The target was a DUF4279 domain-containing protein from Hymenobacter.

Target sequence: MKYYRLYIGYDKPGFETYDAITQLLGVVPEPWEKHWFSSEQPDSWSYLVVSDDEAPYFDFINIFLDLLEPKLDALLQLGVEKECISLSITYLYTHQCALGFDAQEMLRLGRSGVGLSIDCHEEKDKAR

Starting antibody Fv, numbered sequentially along each chain: VH: EVTLKESGPALVKPTQTLTLTCTFSGFSLSDEDMIAGWIRQPPGKALEWLANIWQYDNEYYNPSLKNRLTISKDTSKNQVVLTMTNMDPVDTATYYCARLVGINFDVWGQGTMVTVSS VL: DIQMTQSPSSLSASVGDRVTITCLASEDIFDVLAWYQQKPGKAPKLLIYAASKLQSGVPSRFSGSGSGTDYTLTISSLQPEDFATYYCQQNLLLSSTFGGGTKVEIK

Predicted complex (target, then binder):
Amino acid sequence: MKYYRLYIGYDKPGFETYDAITQLLGVVPEPWEKHWFSSEQPDSWSYLVVSDDEAPYFDFINIFLDLLEPKLDALLQLGVEKECISLSITYLYTHQCALGFDAQEMLRLGRSGVGLSIDCHEEKDKAR
Amino acid sequence: EVTLKESGPALVKPTQTLTLTCTFSGFSLSDEDMIAGWIRQPPGKALEWLANIWQYDNEYYNPSLKNRLTISKDTSKNQVVLTMTNMDPVDTATYYCARLVGINFDVWGQGTMVTVSS
Amino acid sequence: DIQMTQSPSSLSASVGDRVTITCLASEDIFDVLAWYQQKPGKAPKLLIYAASKLQSGVPSRFSGSGSGTDYTLTISSLQPEDFATYYCQQNLLLSSTFGGGTKVEIK
Repeated sequence: MKYYRLYIGYDKPGFETYDAITQLLGVVPEPWEKHWFSSEQPDSWSYLVVSDDEAPYFDFINIFLDLLEPKLDALLQLGVEKECISLSITYLYTHQCALGFDAQEMLRLGRSGVGLSIDCHEEKDKAR
Repeated sequence: EVTLKESGPALVKPTQTLTLTCTFSGFSLSDEDMIAGWIRQPPGKALEWLANIWQYDNEYYNPSLKNRLTISKDTSKNQVVLTMTNMDPVDTATYYCARLVGINFDVWGQGTMVTVSS
Repeated sequence: DIQMTQSPSSLSASVGDRVTITCLASEDIFDVLAWYQQKPGKAPKLLIYAASKLQSGVPSRFSGSGSGTDYTLTISSLQPEDFATYYCQQNLLLSSTFGGGTKVEIK
């Protein structure tokens, strides 16, 4: 299973900023859960795409940057700091965690100033 | 298929409070990604947005009407309710409920005509 | 407080004509703009969202363009069923404003 996230953090917790990010980007975020150690209101916004190991490669770097780049100035006006925006892949693998990124998408990511996070976790008991 | 139906009085006297109900069919309001809103249209005039209610029950209102409007969601009845106080003949309009998916009203009710007169 | 100025307020055109409708926002709305079609006695129907994206089931003769404050709806070849009133809508910052509408009449 692969979990691809566009993560947007912001300083002042509140549903107003959360809903405004949803309107601005035009995609439905993953549900926010207050049962964590965070405040009673959200201080982050996250868009999740999930794929199984049989699905085609999801080009999340380019697709998420296509979503973000035209809206970066508006996000900053909402109080989002650029350093609080990141893309991630969480890969729950059974045999081998092999990931590759081409030079052009890495150059685009570097120019955007958006971070990339990778988390690979082996599912040993499930493989049998 | 998702459908919306407005219900409420066709005639309201000046100063009275209007209560309109939007009933959803083919979808559950208990799904936390559902956003709903109300829009009105006076006869022969442009559309005017009134209020939206979002997935965590946050409410957003037209600033010019904010002190007269209340929007709420009853997930057990699959309904969204609009209340508008101190009705005046200028509030005579067709009132629509609509669902938002993303940032846009993609499914509209048929509308209900509300006339405000003595 | 974002104002939407829609023009023209009405126009007449023949079947097959290219029709252009404009919306001007009082400030940048970052493509958070939709276009609706409304026929007499009917609820509005969503045509275009995110300034340029075509809603499912809408004919490809409809297109949206623009950025910043200036947005345009284009009907490339007007059909008899396109006889309607068109509205733009901005939906930025959890507030919504419709344009004044453009009535399209067939000559």

All structures and binding outcomes were predicted by computation, not measured in experiments.

## Trial 1: VL L94S

The L94S mutation in CDR-L3 gave a poorer predicted binder than the starting design, which remained the parent. VL Leu94 had rested against target Glu16, Asp19, Ala20 and Gln23, with a backbone hydrogen bond to Gln23. With serine, no reliable binding pose emerged. Serine offers the same backbone groups, so the missing nonpolar bulk was the likelier cause.

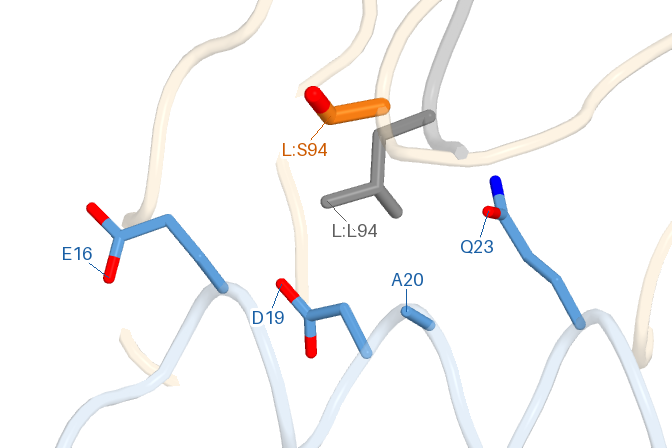
VL L94S, with the old side chain in gray, the new one in orange, and target Glu16, Asp19, Ala20 and Gln23 in blue. Throughout, dashed lines are the polar contacts of just the one model drawn; only those that persist from model to model count as bonds in the text.

## Trial 2: VL V32Y

With V32Y in CDR-L1, the modelled interface deteriorated. VL Val32 had made a hydrophobic contact with target Leu24, whereas the tyrosine variant could not be placed with confidence. A large phenol ring may not have fitted the space that valine occupied.

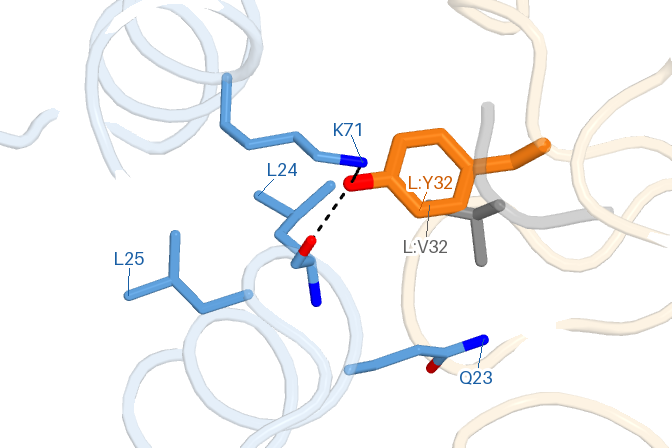
VL V32Y beside target Gln23, Leu24, Leu25 and Lys71.

## Trial 3: VH Y56L

Y56L in CDR-H2 brought a predicted loss. VH Tyr56 had lain against target Phe15 and Trp32 and hydrogen-bonded to the Trp32 backbone. Leucine left the binding pose uncertain. It is hydrophobic but has neither a ring nor a hydroxyl, which suggested that this aromatic patch needed more than a greasy partner.

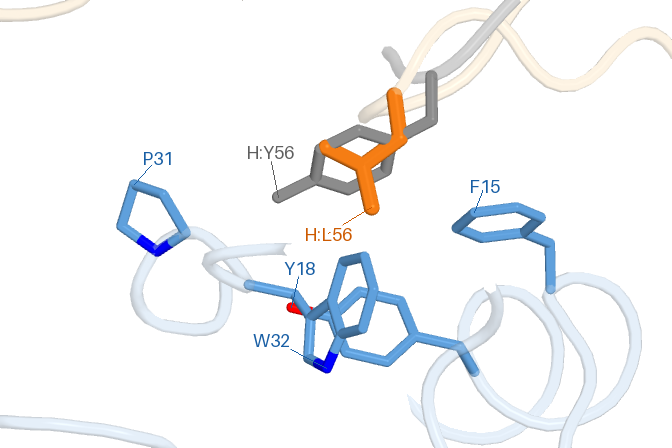
VH Y56L with target Phe15, Tyr18, Pro31 and Trp32.

## Trial 4: VH I103W

The CDR-H3 variant I103W was a poorer predicted binder. VH Ile103 had packed against target Gln23, but tryptophan yielded no dependable model of the complex. Its broad, rigid indole may have been too large for this part of the loop.

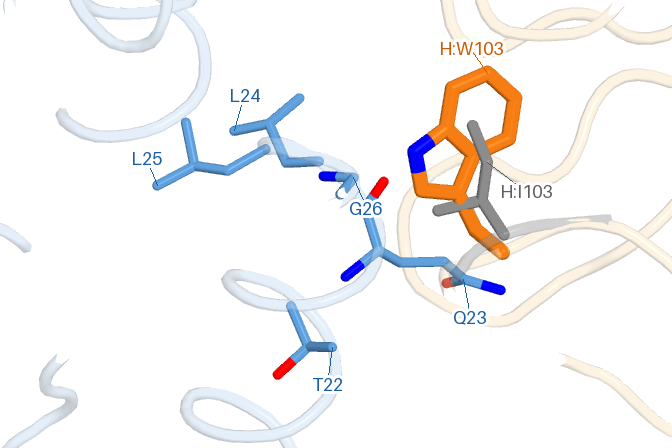
VH I103W alongside target residues Thr22 to Gly26.

## Trial 5: VL N91L

N91L in CDR-L3 left predicted binding about the same. VL Asn91 had only grazed target Gln23, while leucine packed against it and made a backbone hydrogen bond. These added contacts brought no clear benefit, and the parent was kept.

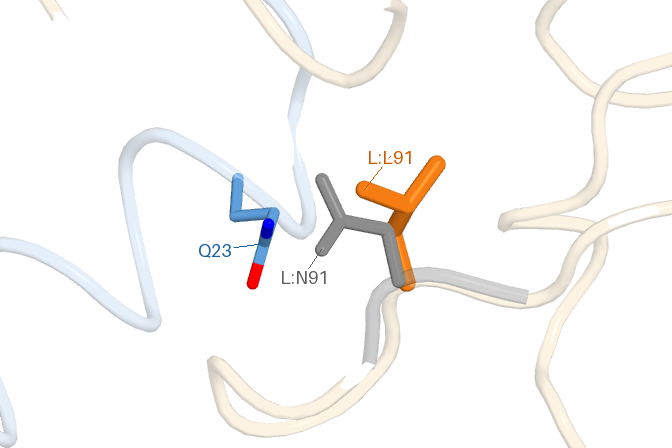
VL N91L next to target Gln23.

## Trial 6: VL L94R

A predicted loss followed L94R in CDR-L3. The contacts of VL Leu94 with target Glu16, Asp19, Ala20 and Gln23 gave way to an uncertain pose. Arginine might seem a natural partner for the two acidic residues, but this helical surface apparently suited a compact, nonpolar side chain better.

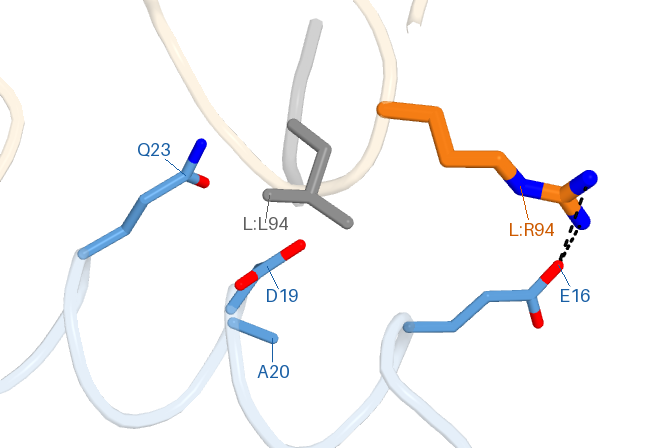
VL L94R with target Glu16, Asp19, Ala20 and Gln23.

## Trial 7: VL L94E

L94E put the opposite charge at the same position, and the modelled interface deteriorated. No trustworthy pose remained. Repulsion from target Glu16 and Asp19 could have contributed, but the losses with serine and arginine pointed to a shared cause, the removal of leucine's hydrophobic packing.

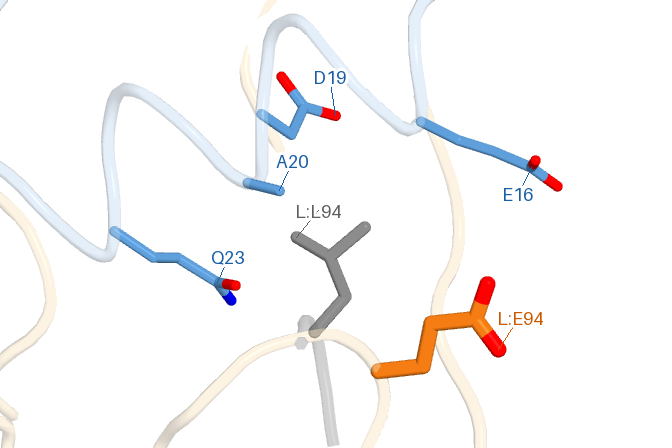
VL L94E beside target Glu16, Asp19, Ala20 and Gln23.

## Trial 8: VL N91Q

The N91Q mutation in CDR-L3 was essentially neutral in the prediction and was not carried forward. Glutamine formed a backbone hydrogen bond to target Gln23, which VL Asn91 had scarcely reached. As with leucine, the position tolerated a different side chain without benefiting from it.

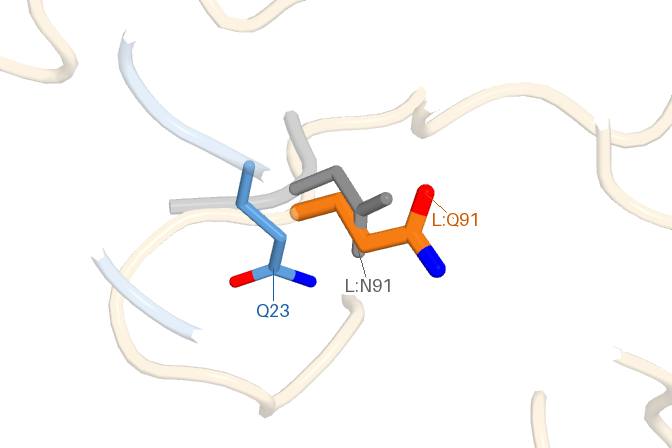
VL N91Q and target Gln23.

## Trial 9: VH Q55N

Q55N in CDR-H2 produced a poorer predicted binder. VH Gln55 had no consistent contact with the target, yet shortening it by one methylene left the pose in doubt. The contacts did not explain this result, although an effect on the loop between VH Trp54 and Tyr56 was possible.

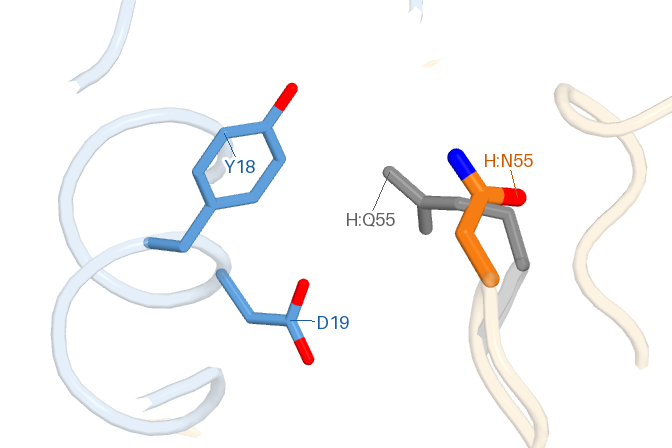
VH Q55N with target Tyr18 and Asp19.

## Trial 10: VH N58S

N58S in CDR-H2 gave a predicted gain, and this variant became the parent. VH Asn58 had leaned on target Phe15, whereas serine hydrogen-bonded to target Asp19. A hydroxyl is a good donor to a carboxylate, and the short side chain probably placed it well. VH Tyr60 already bonded to the same aspartate.

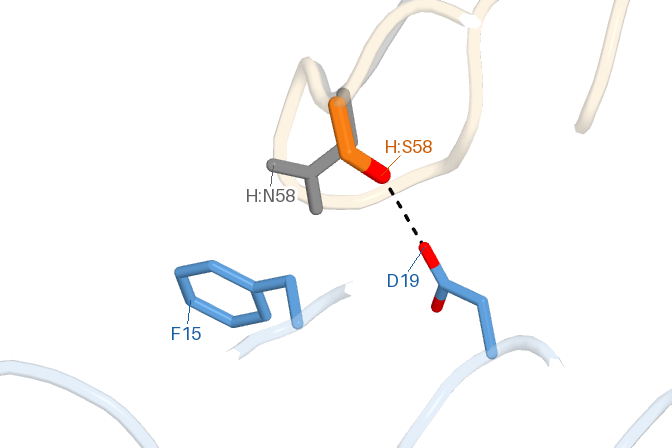
VH N58S near target Phe15 and Asp19.

## Trial 11: VL L94V

Predicted binding hardly changed with L94V in CDR-L3, so the parent retained leucine. Valine kept the packing against target Asp19 and Ala20 and the backbone hydrogen bond to Gln23. Contact with target Glu16 disappeared, as did the hydrogen bonds that VL Asn91 made to Gln23 in this parent. Set against serine, arginine and glutamate, valine suggested that aliphatic character mattered more than exact length.

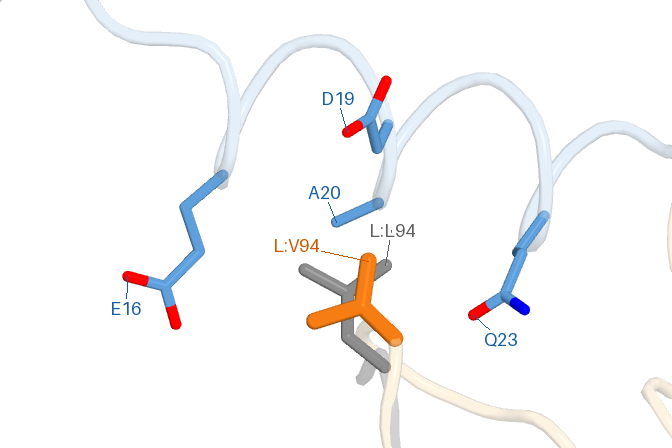
VL L94V with target Glu16, Asp19, Ala20 and Gln23.

## Trial 12: VH W54K

The modelled interface deteriorated with W54K in CDR-H2. VH Trp54 had covered target Asp19, Thr22 and Gln23. Lysine still touched Asp19 and hydrogen-bonded to Gln23, but the rest of the packing was lost, along with the backbone hydrogen bond between VL Leu94 and target Gln23. A thin, flexible chain seemed a poor substitute for the flat indole, even with an acidic neighbour.

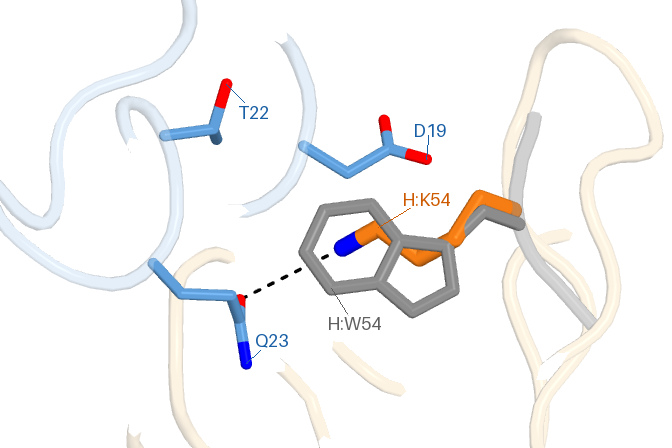
VH W54K beside target Asp19, Thr22 and Gln23.

## Trial 13: VH Y56V

Y56V in CDR-H2 caused a large predicted loss. Where VH Tyr56 had engaged target Phe15 and Trp32, valine gave no convincing bound arrangement. Like leucine, it lacks the ring and hydroxyl, and it is shorter still. Together the two variants implied a need for tyrosine's aromatic packing, its hydrogen bond, or both.

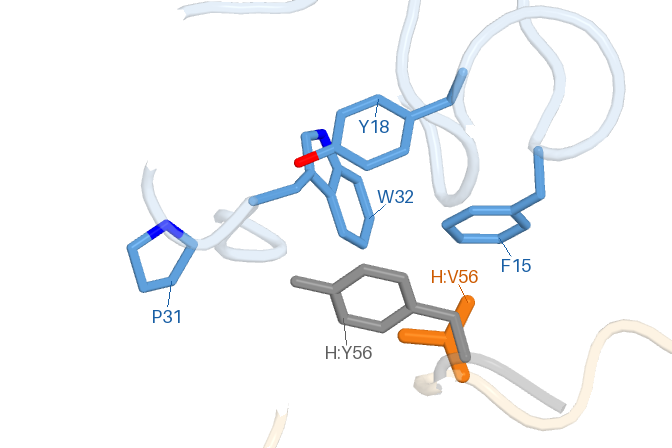
VH Y56V near target Phe15, Tyr18, Pro31 and Trp32.

## Trial 14: VH G102P

The CDR-H3 variant G102P was a better predicted binder and replaced the parent. VH Gly102 had made no lasting contact, while proline packed against target Thr22 and Gly26 and formed a backbone hydrogen bond to Gln23. Its ring supplied a surface that glycine lacks, and may also have held the loop in a suitable shape.

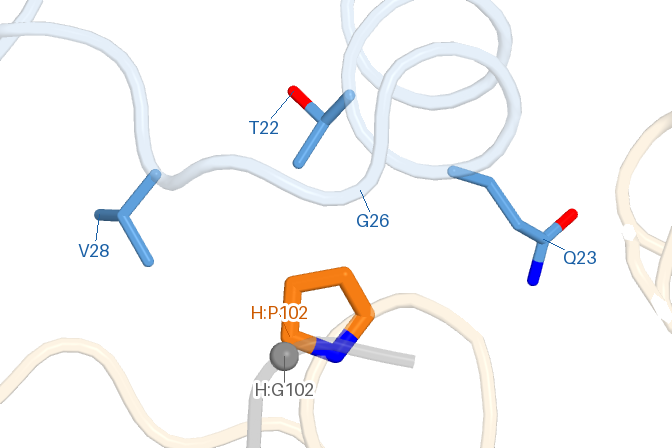
VH G102P with target Thr22, Gln23, Gly26 and Val28.

## Trial 15: VH I103P

With I103P at the next CDR-H3 position, the modelled interface improved, and the mutation joined the parent. Proline preserved isoleucine's packing against target Gln23 and added a backbone hydrogen bond to it. Meanwhile, VH Pro102 lost contact with target Gly26, and target Gln23 lost its packing with VL Asn91 and its backbone hydrogen bond with VL Leu94. Unlike bulky tryptophan, the compact proline may have set the backbone in a position favorable enough to outweigh these losses.

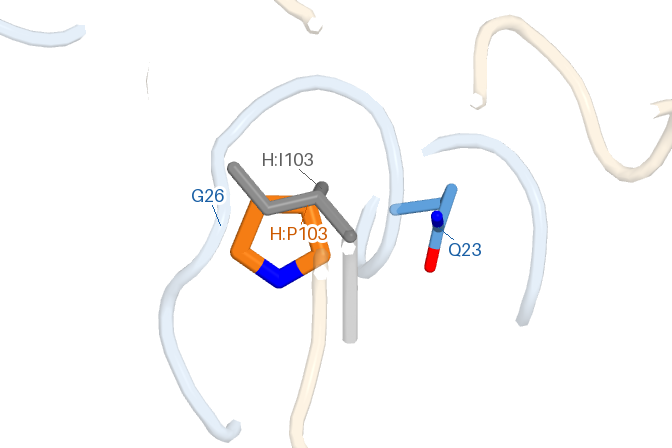
VH I103P beside target Gln23 and Gly26.

## Trial 16: VH S58F

S58F in CDR-H2 resulted in a predicted loss. Phenylalanine exchanged the hydrogen bond between VH Ser58 and target Asp19 for packing against target Phe15, and VH Tyr56 gained a contact with target Tyr18. Asparagine and phenylalanine both touched Phe15 and both fared worse than serine, so the bond to Asp19 appeared to be the more valuable interaction.

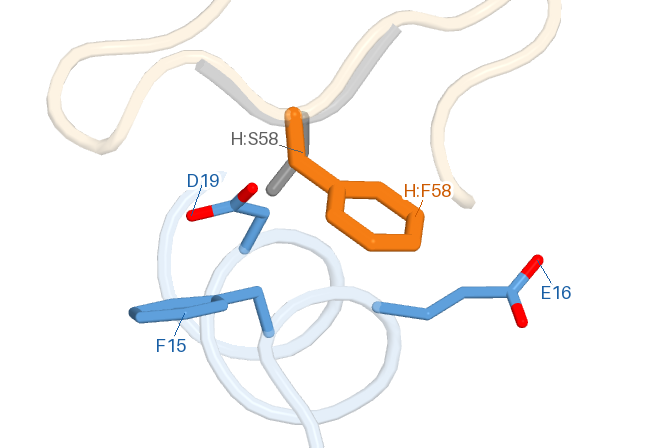
VH S58F with target Phe15, Glu16 and Asp19.

## Trial 17: VL F30Y

F30Y in CDR-L1 made little difference to predicted binding, and the parent stood. Tyrosine kept VL Phe30's backbone hydrogen bond to target Lys71 and its packing against Ala74, but lost the contact with Asp73. The added hydroxyl offered no evident advantage.

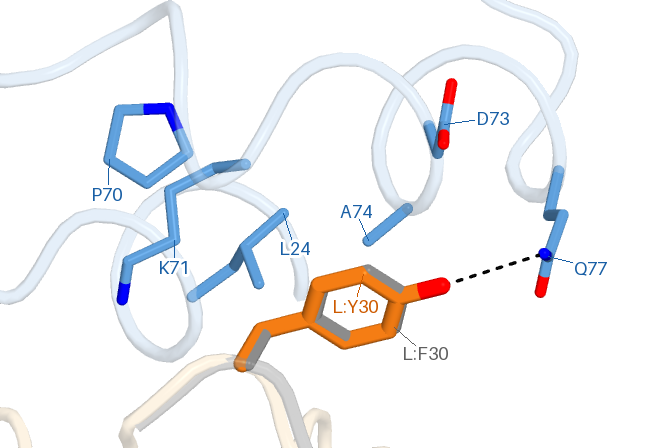
VL F30Y near target Lys71, Asp73, Ala74 and Gln77.

## The final design and the target's preferences

The best design combined VH N58S, G102P and I103P with an unchanged VL, and was a far better predicted binder than the start.

Final sequence: VH: EVTLKESGPALVKPTQTLTLTCTFSGFSLSDEDMIAGWIRQPPGKALEWLANIWQYDSEYYNPSLKNRLTISKDTSKNQVVLTMTNMDPVDTATYYCARLVPPNFDVWGQGTMVTVSS VL: DIQMTQSPSSLSASVGDRVTITCLASEDIFDVLAWYQQKPGKAPKLLIYAASKLQSGVPSRFSGSGSGTDYTLTISSLQPEDFATYYCQQNLLLSSTFGGGTKVEIK

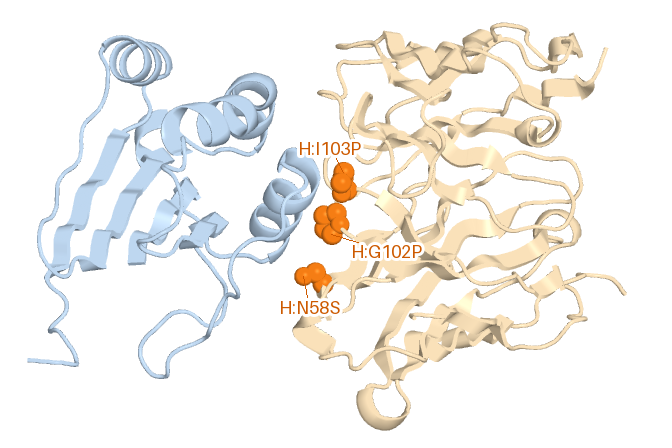
The final complex, with the target in pale blue, the binder in pale orange and the side chains that differ from the start as orange spheres.

The predictions favored a binder centered on the target helix bearing Asp19 and Gln23. In CDR-H2, that meant a broad aromatic face at VH Trp54 and hydrogen bonds to target Asp19 from VH Ser58 and the untested Tyr60. Nearby, target Phe15 and Trp32 were best served by the ring and hydrogen bond of VH Tyr56. In CDR-H3, compact prolines at VH 102 and 103 suited target Thr22 and Gln23.

On VL, the predictions favored modest aliphatic side chains: Val32 against target Leu24, and leucine or valine at position 94 against target Asp19 and Ala20. VL 30 accepted either aromatic residue tried, and VL 91 tolerated leucine or glutamine.

The modelled losses argued against polar or charged residues at VL 94, aliphatic replacements at VH 56, lysine at VH 54, asparagine at VH 55, and large aromatic rings at VL 32, VH 58 or VH 103.